# Shaping a minibinder against ribosomal protein uL24

The target is uL24, a protein of the large ribosomal subunit, from Bacteroidota; the sequence used may be just one domain of it. The site is a set of strands and nearby loops, where leucines sit among many lysines and arginines.

Target sequence: MQKKTHIKKGDMVVVLAGEDRTKQGRVLEVNRERMTAIVEGRNIKKKHSKPSTASPQGGIVDKEGPIHLSNLMLIDAKTGEPGRVGRRLDKEGKLERYVKTKKSKA

Starting binder, a helical protein of 80 residues: SAREILAMLDSPVGRDLTREMAKVILAARQQGLSPERVEEMFDALDAMPQYGPHFDAMDESPEFMAEMNRRLDVQIARMQ

Folding the sequences together gives this model.
């Protein structure tokens, strides 16, 4: 079984293709069945939001559309450098998840 | 939830992963393994399909990671 995606909700990613190419954003959702993610502020679509008892306002709103995971790359939120998920020991010797980048290996 | 975290870590797979990761940590201390080597050893465990859900939980849940670290401390103490 190949591990194809490391992207999860809350990660920072950069968009690799399309109108938002090179732009960054935080992952709001991941749909693993469709292999897509919703990235904050990216792939904005116009959606018709019909009035309802739950949302009587209705109308046309801007909403993030899905982006296929193959078009996203994980980045380190602090440096903006692309990387991969890894685990390491912190200064106190505790296990932590981090984003491996060329700079974080120094 | 707390119950789900404990159930995953108390499972046979969860106990196996805890032991394997504790071995890596203990080896790092005793042999002076580089941070890079330690990361490679953790990556090797991450590549094993049976541990996928546990690594996902560590990535998604700070509470899971905290409990894993507590269990690693206990396991390492037992191995010394």
């Amino acid at each position: 079984m190949q591990k194809k995606t490391h992207i999860k909700k809350g990660d920072m990613v950069v968009v690799l293709a399309g109108e938002d190419r090179t732009k960054q954003g935080r992952v709001l959702e991941v749909n693993r069945e469709r292999m897509t993610a919703i990235v904050e502020g990216r792939n904005i679509k116009k959606k018709h939001s019909k009035p309802s008892t739950a949302s009587p306002q209705g109308g046309i709103v801007d909403k993030e559309g899905p982006i296929h995971l193959s078009n996203l790359m994980l980045i380190d939120a602090k440096t903006g450098e692309p990387g991969r998920v890894g685990r390491r020991l912190d200064k106190e010797g505790k296990l932590e998840r981090y984003v491996k980048t060329k700079k974080s290996k120094a | 939830s707390a119950r789900e975290i404990l159930a995953m870590l108390d499972s046979p797979v969860g106990r196996d992963l805890t032991r394997e990761m504790a071995k890596v940590i203990l080896a790092a201390r005793q042999q002076g393994l580089s941070p890079e080597r330690v990361e490679e050893m953790f990556d090797a465990l991450d590549a094993m399909p049976q541990y996928g859900p546990h690594f996902d939980a560590m990535d998604e849940s700070p509470e899971f990671m905290a409990e894993m670290n507590r269990r690693l401390d206990v396991q390492i103490a037992r191995m010394q």

All structures and binding changes here are computed predictions, not laboratory measurements. Each round makes one or two substitutions in the binder, starting from the best design so far, and is judged against that design.

## Round 1: E60D/D73N

E60 in helix 4 only grazes target K8 and R32, while D73 in helix 5 forms a salt bridge with target K94. Predicted binding is essentially unchanged, so the starting design stays. D60 pairs with target R32, and N73 has no lasting contact. The two effects may cancel, or both may be small.

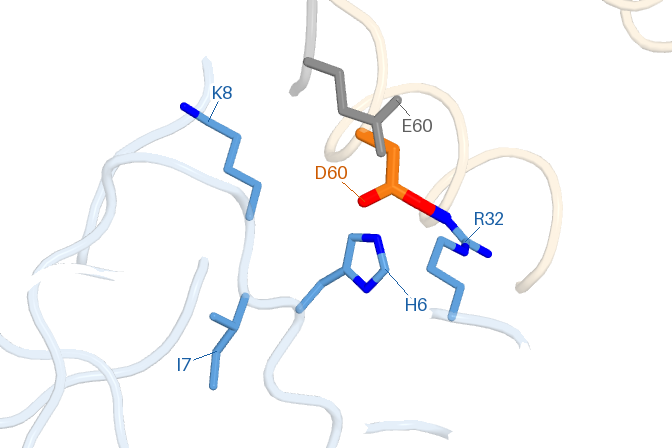
E60D, with the old side chain in gray, the new one in orange, and target H6, I7, K8 and R32 in blue. The close-ups each come from a single predicted structure, whose polar contacts are dashed; the discussion ignores those that don't recur across predictions.

## Round 2: D46Q

In helix 3, D46 makes salt bridges with target K3 and R87. Glutamine brings no real predicted change and is not kept. Q46 merely brushes target V85 and R87, but binder D43 picks up a bridge to target R84, which may compensate.

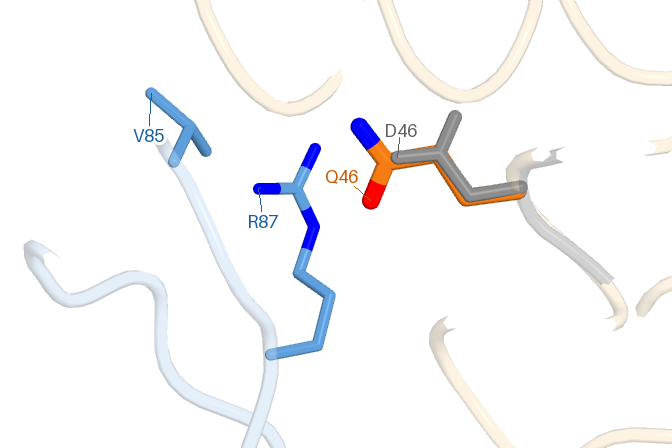
D46Q near target V85 and R87, with the old binder overlaid on the new pose.

## Round 3: D59E/N69M

D59 in helix 4 pairs with target R87 and rests against target R97. N69 in helix 5 touches target K94 and L95, hydrogen bonding to the latter's backbone. The result is a large predicted loss, and the pair is dropped.

The binder can no longer be placed reliably, so its new contacts are unknown. Methionine cannot reproduce asparagine's hydrogen bond, and glutamate may be too long, but either substitution could be responsible.

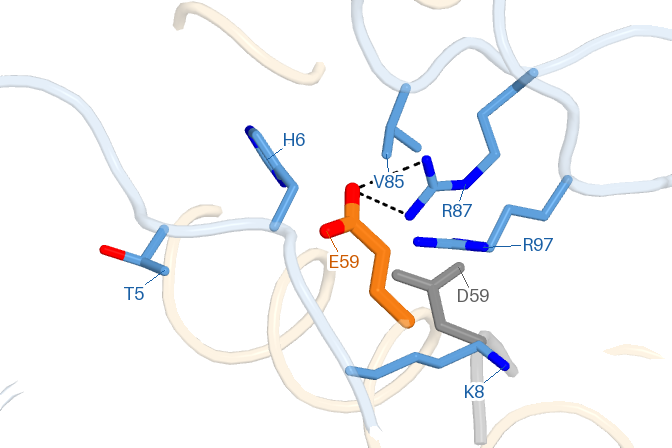
D59E among target H6, K8, V85, R87 and R97.

## Round 4: D73W

This time D73, the partner of target K94, changes alone. The prediction stays about level, and aspartate remains. Tryptophan finds no stable contact, which suggests that this salt bridge contributes little.

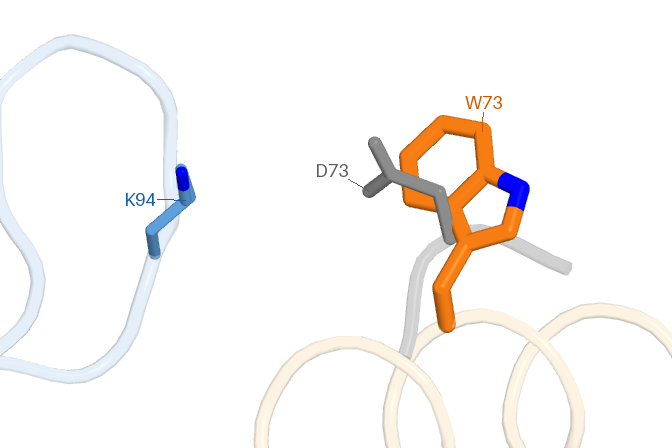
D73W beside target K94.

## Round 5: E39D

E39 in helix 3 lies against target R88 and Y98 and hydrogen bonds to the tyrosine. Shortening it gives neither a predicted gain nor a loss, so E39 stays.

D39 instead reaches target K100 with a salt bridge and the backbone of target R87 with a hydrogen bond. Some packing disappears, including binder V38 on target L89 and binder F42 on target R88, plausibly offsetting the new polar contacts.

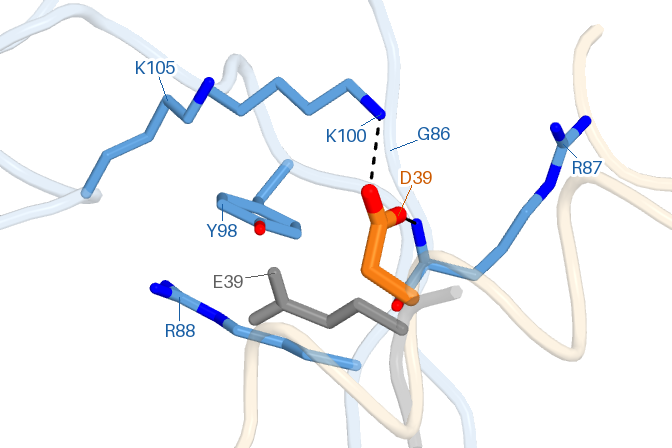
E39D with target R87, R88, Y98 and K100.

## Round 6: F55Y/M65F

F55 in helix 4 leans on target R87, and M65 in helix 5 covers target L95 and E96. Together the substitutions cause a predicted loss and are discarded.

Both new rings keep those partners, but binder D46 loses its bridge to target R87, and binder N69 its packing against target L95. The added bulk may disturb neighboring contacts, though neither ring is tested alone.

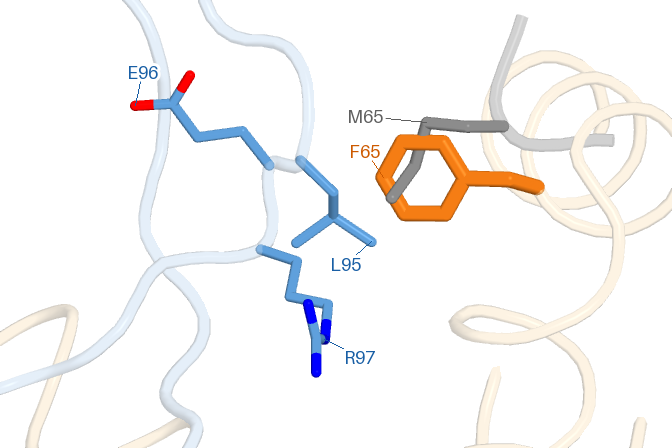
M65F next to target L95, E96 and R97.

## Round 7: R3E

R3 in helix 1 has no persistent contact with the target. Reversing its charge leaves predicted binding about where it was, and the change is set aside. E3 makes no lasting contact either, so simply making the binder more acidic seems insufficient, even against a basic target.

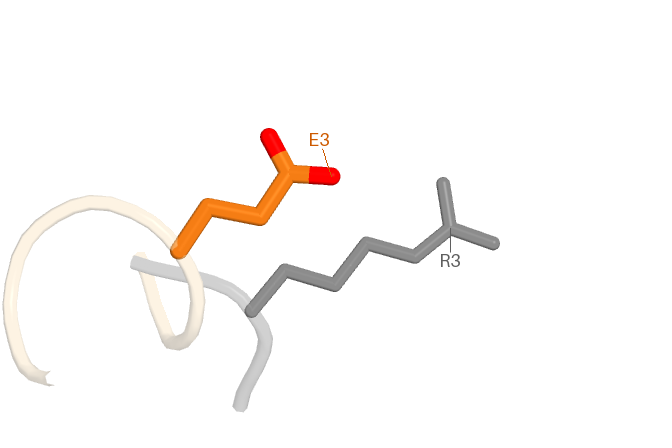
R3E, with no target residue near enough to show.

## Round 8: D59T

Here threonine replaces D59, which bridges to target R87 and touches target R97. The predicted effect is neutral, so the starting design still stands. T59 nestles against target H6, V85 and R97, with hydrogen bonds to target R87 and R97. A compact, uncharged residue can apparently stand in for the acid.

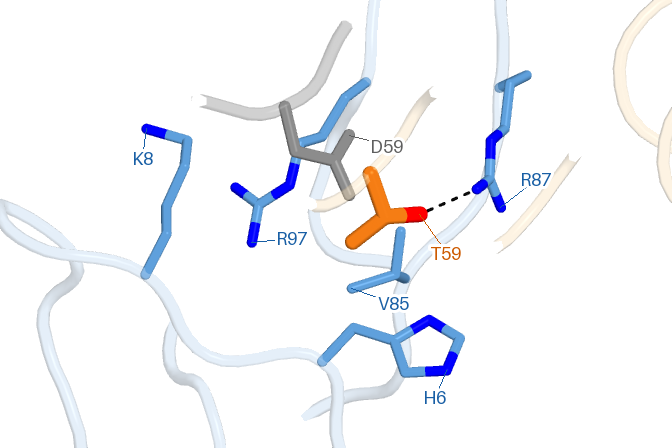
D59T surrounded by target H6, K8, V85, R87 and R97.

## Round 9: E39V

E39, with its packing against target R88 and Y98 and its hydrogen bond to the latter, becomes valine. This yields a predicted gain, and E39V is carried forward.

V39 gives up the hydrogen bond but keeps both neighbors and adds target A106, which binder E36 now touches too. The tyrosine ring, the arginine's hydrocarbon stem and the alanine probably suit a small nonpolar group better than a carboxylate, which is costly to strip of water.

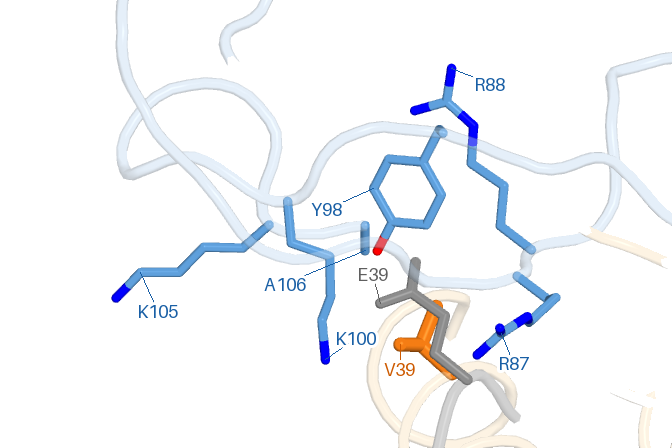
E39V facing target R88, Y98 and A106.

## Round 10: E36F

About one turn away in helix 3, E36 rests on target A106. Phenylalanine makes little predicted difference and is not adopted. Its ring only skims that alanine, so there seems to be little surface for it to bury.

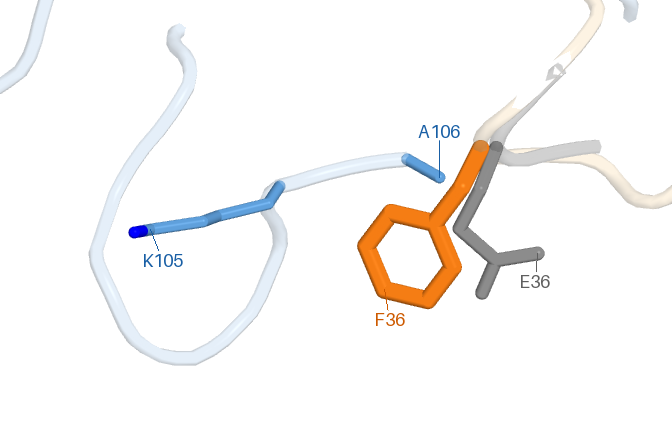
E36F near target K105 and A106.

## Round 11: D59Q

In the best design so far, D59 touches target H6 and R97, has a backbone hydrogen bond with the latter, and bridges to target R87. A predicted loss follows, and glutamine is rejected.

Q59 contacts target H6, V85 and R97, but the salt bridge is gone, as is one between binder D56 and target K4. Since uncharged threonine is tolerated, length is a likelier culprit than lost charge alone.

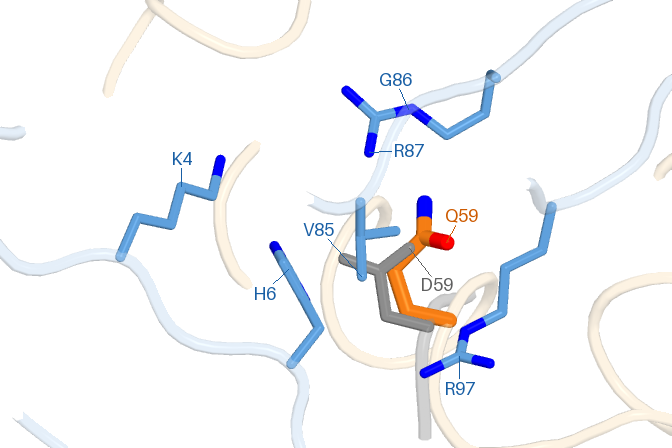
D59Q with target K4, H6, V85, R87 and R97.

## Round 12: P62D

P62 in helix 5 makes no consistent contact with the target. Aspartate produces a predicted gain and joins E39V in the best design so far. D62 packs against target K8 and forms a salt bridge with it, while binder M65 gains contact with target R97. The likely benefit is an acid placed within reach of a specific lysine.

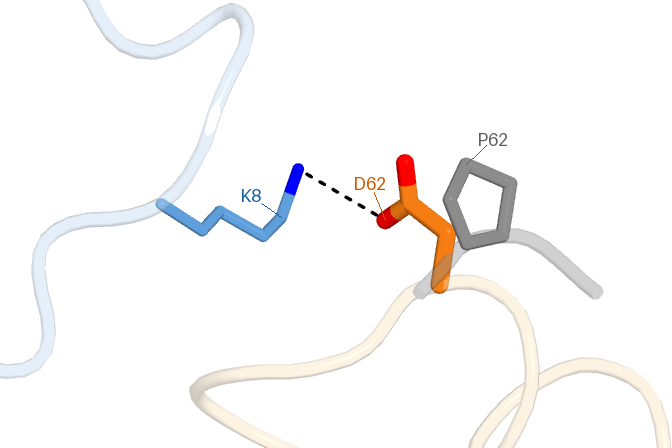
P62D beside target K8.

## Round 13: V39I/D62P

V39 sits against target R88, Y98 and A106, and D62 pairs with target K8. Changing both leads to a predicted loss, so V39 and D62 stay.

I39 no longer touches target A106, and P62 meets target K8 without a salt bridge. Undoing the previous round could explain the result by itself, leaving isoleucine's effect uncertain.

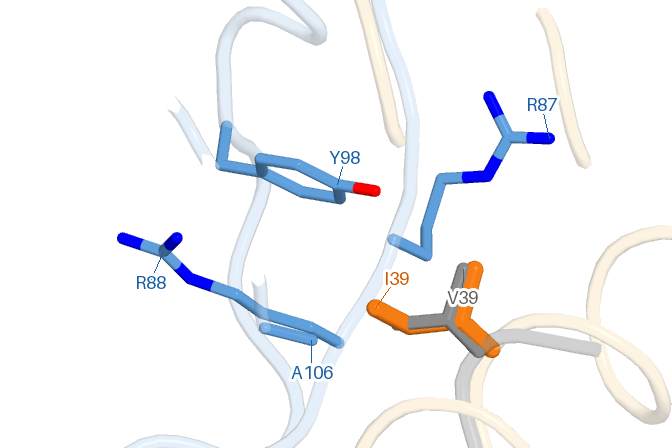
V39I among target R87, R88, Y98 and A106.

## Round 14: F55D/D56Y

In helix 4, F55 lies on target R87, while D56 touches and hydrogen bonds to target H6. The predicted loss is large, and neither substitution survives.

D55 pairs with target R32, Y56 hardly reaches target R87, and binder D59 loses its hold on target H6, V85 and R87. Helix 4 appears to sit differently, and its new salt bridges do not compensate. The blame cannot be divided between the two changes.

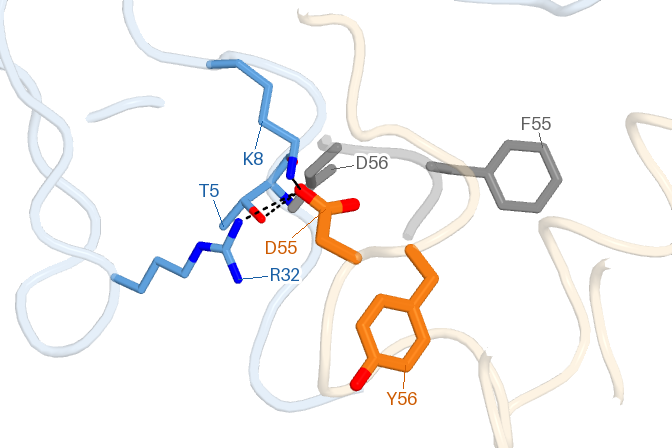
F55D/D56Y near target T5, K8 and R32, with the old binder overlaid on the new pose.

## Round 15: L6A/D59A

L6 in helix 1 has no regular target partner, whereas D59 contacts target H6, V85 and R87, bridging to the arginine. The two alanines give a predicted gain, and both are kept.

A59 retains target H6 and V85 and the backbone hydrogen bond with target R97. Binder M65 trades target E96 for R87. A small residue at 59 may let the surfaces settle together, consistent with glutamine faring worse than threonine. Binder A6 still has no steady contact, but an indirect contribution cannot be excluded.

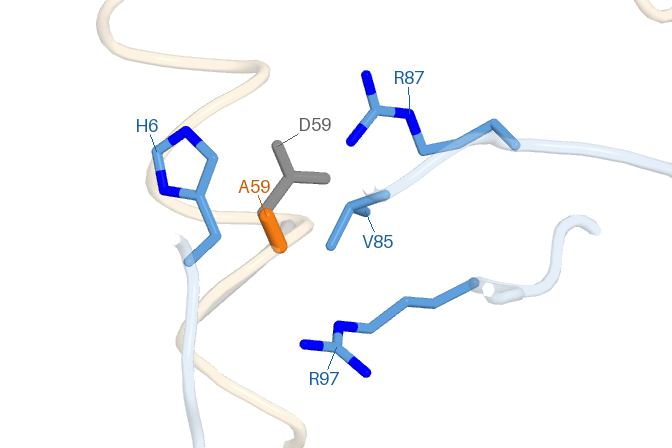
D59A with target H6, V85, R87 and R97.

## Round 16: M65K/D73Y

M65 now spans target R87, L95 and R97, and D73 still pairs with target K94. This variant shows a predicted loss and is left behind.

K65 keeps only target R97, Y73 finds no stable partner, and binder L72 comes off target L95. Because position 73 tolerates other replacements, the likelier cause is the lysine, which puts positive charge near two arginines and gives up nonpolar packing.

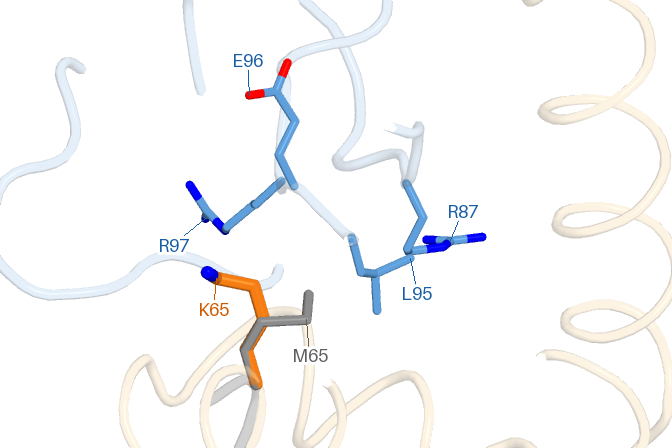
M65K near target R87, L95, E96 and R97.

## Round 17: D62M

Methionine replaces D62, the salt bridge partner of target K8. The outcome is a predicted loss, so aspartate is retained. M62 still touches that lysine, which suggests that the charge pairing matters more than contact alone.

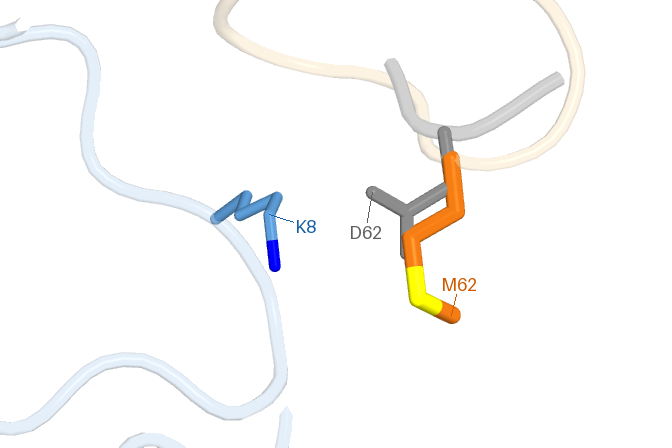
D62M beside target K8.

## What this target wants from a binder

The best design overall carries L6A/E39V/D59A/P62D. It shows a large predicted gain over the start, and its interface is modelled with confidence.

Final sequence: SAREIAAMLDSPVGRDLTREMAKVILAARQQGLSPERVVEMFDALDAMPQYGPHFDAMAESDEFMAEMNRRLDVQIARMQ

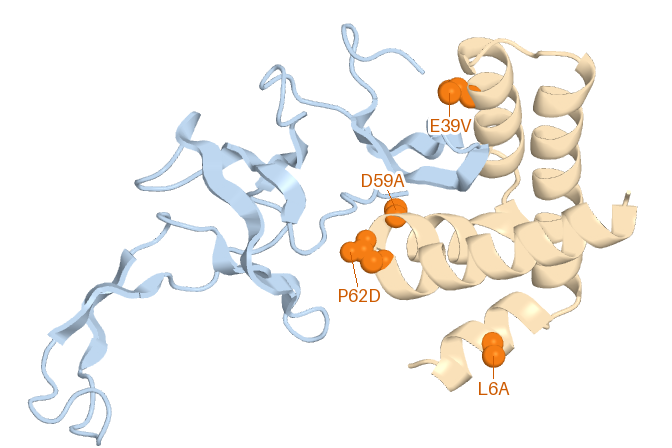
The whole final complex, with the target in pale blue, the binder in pale orange, and side chains that differ from the start as orange spheres.

The predictions favor a nonpolar center, with binder M21, I25, V38, F42, M65 and L72 covering target L89 and L95. Of these, only M65 is varied here. Binder F55 lies on target R87, and binder N69 hydrogen bonds to the backbone of target L95.

Despite the target's positive charge, the predictions prefer valine to an acid at binder position 39, and they appear to favor a small residue such as alanine at 59. The clearest case for an acid is binder D62, opposite target K8. Binder D43, D46, D56, D60 and D73 also form modelled salt bridges, although D46 and D73 can each be replaced with little predicted effect.

The predictions argue against longer side chains at 59 and against removing the charge at 62. Paired substitutions also warn, less conclusively, against lysine or an aromatic ring at 65 and against disturbing 55, 56 or 69. Extra charge or bulk that finds no partner on the target brings no predicted gain.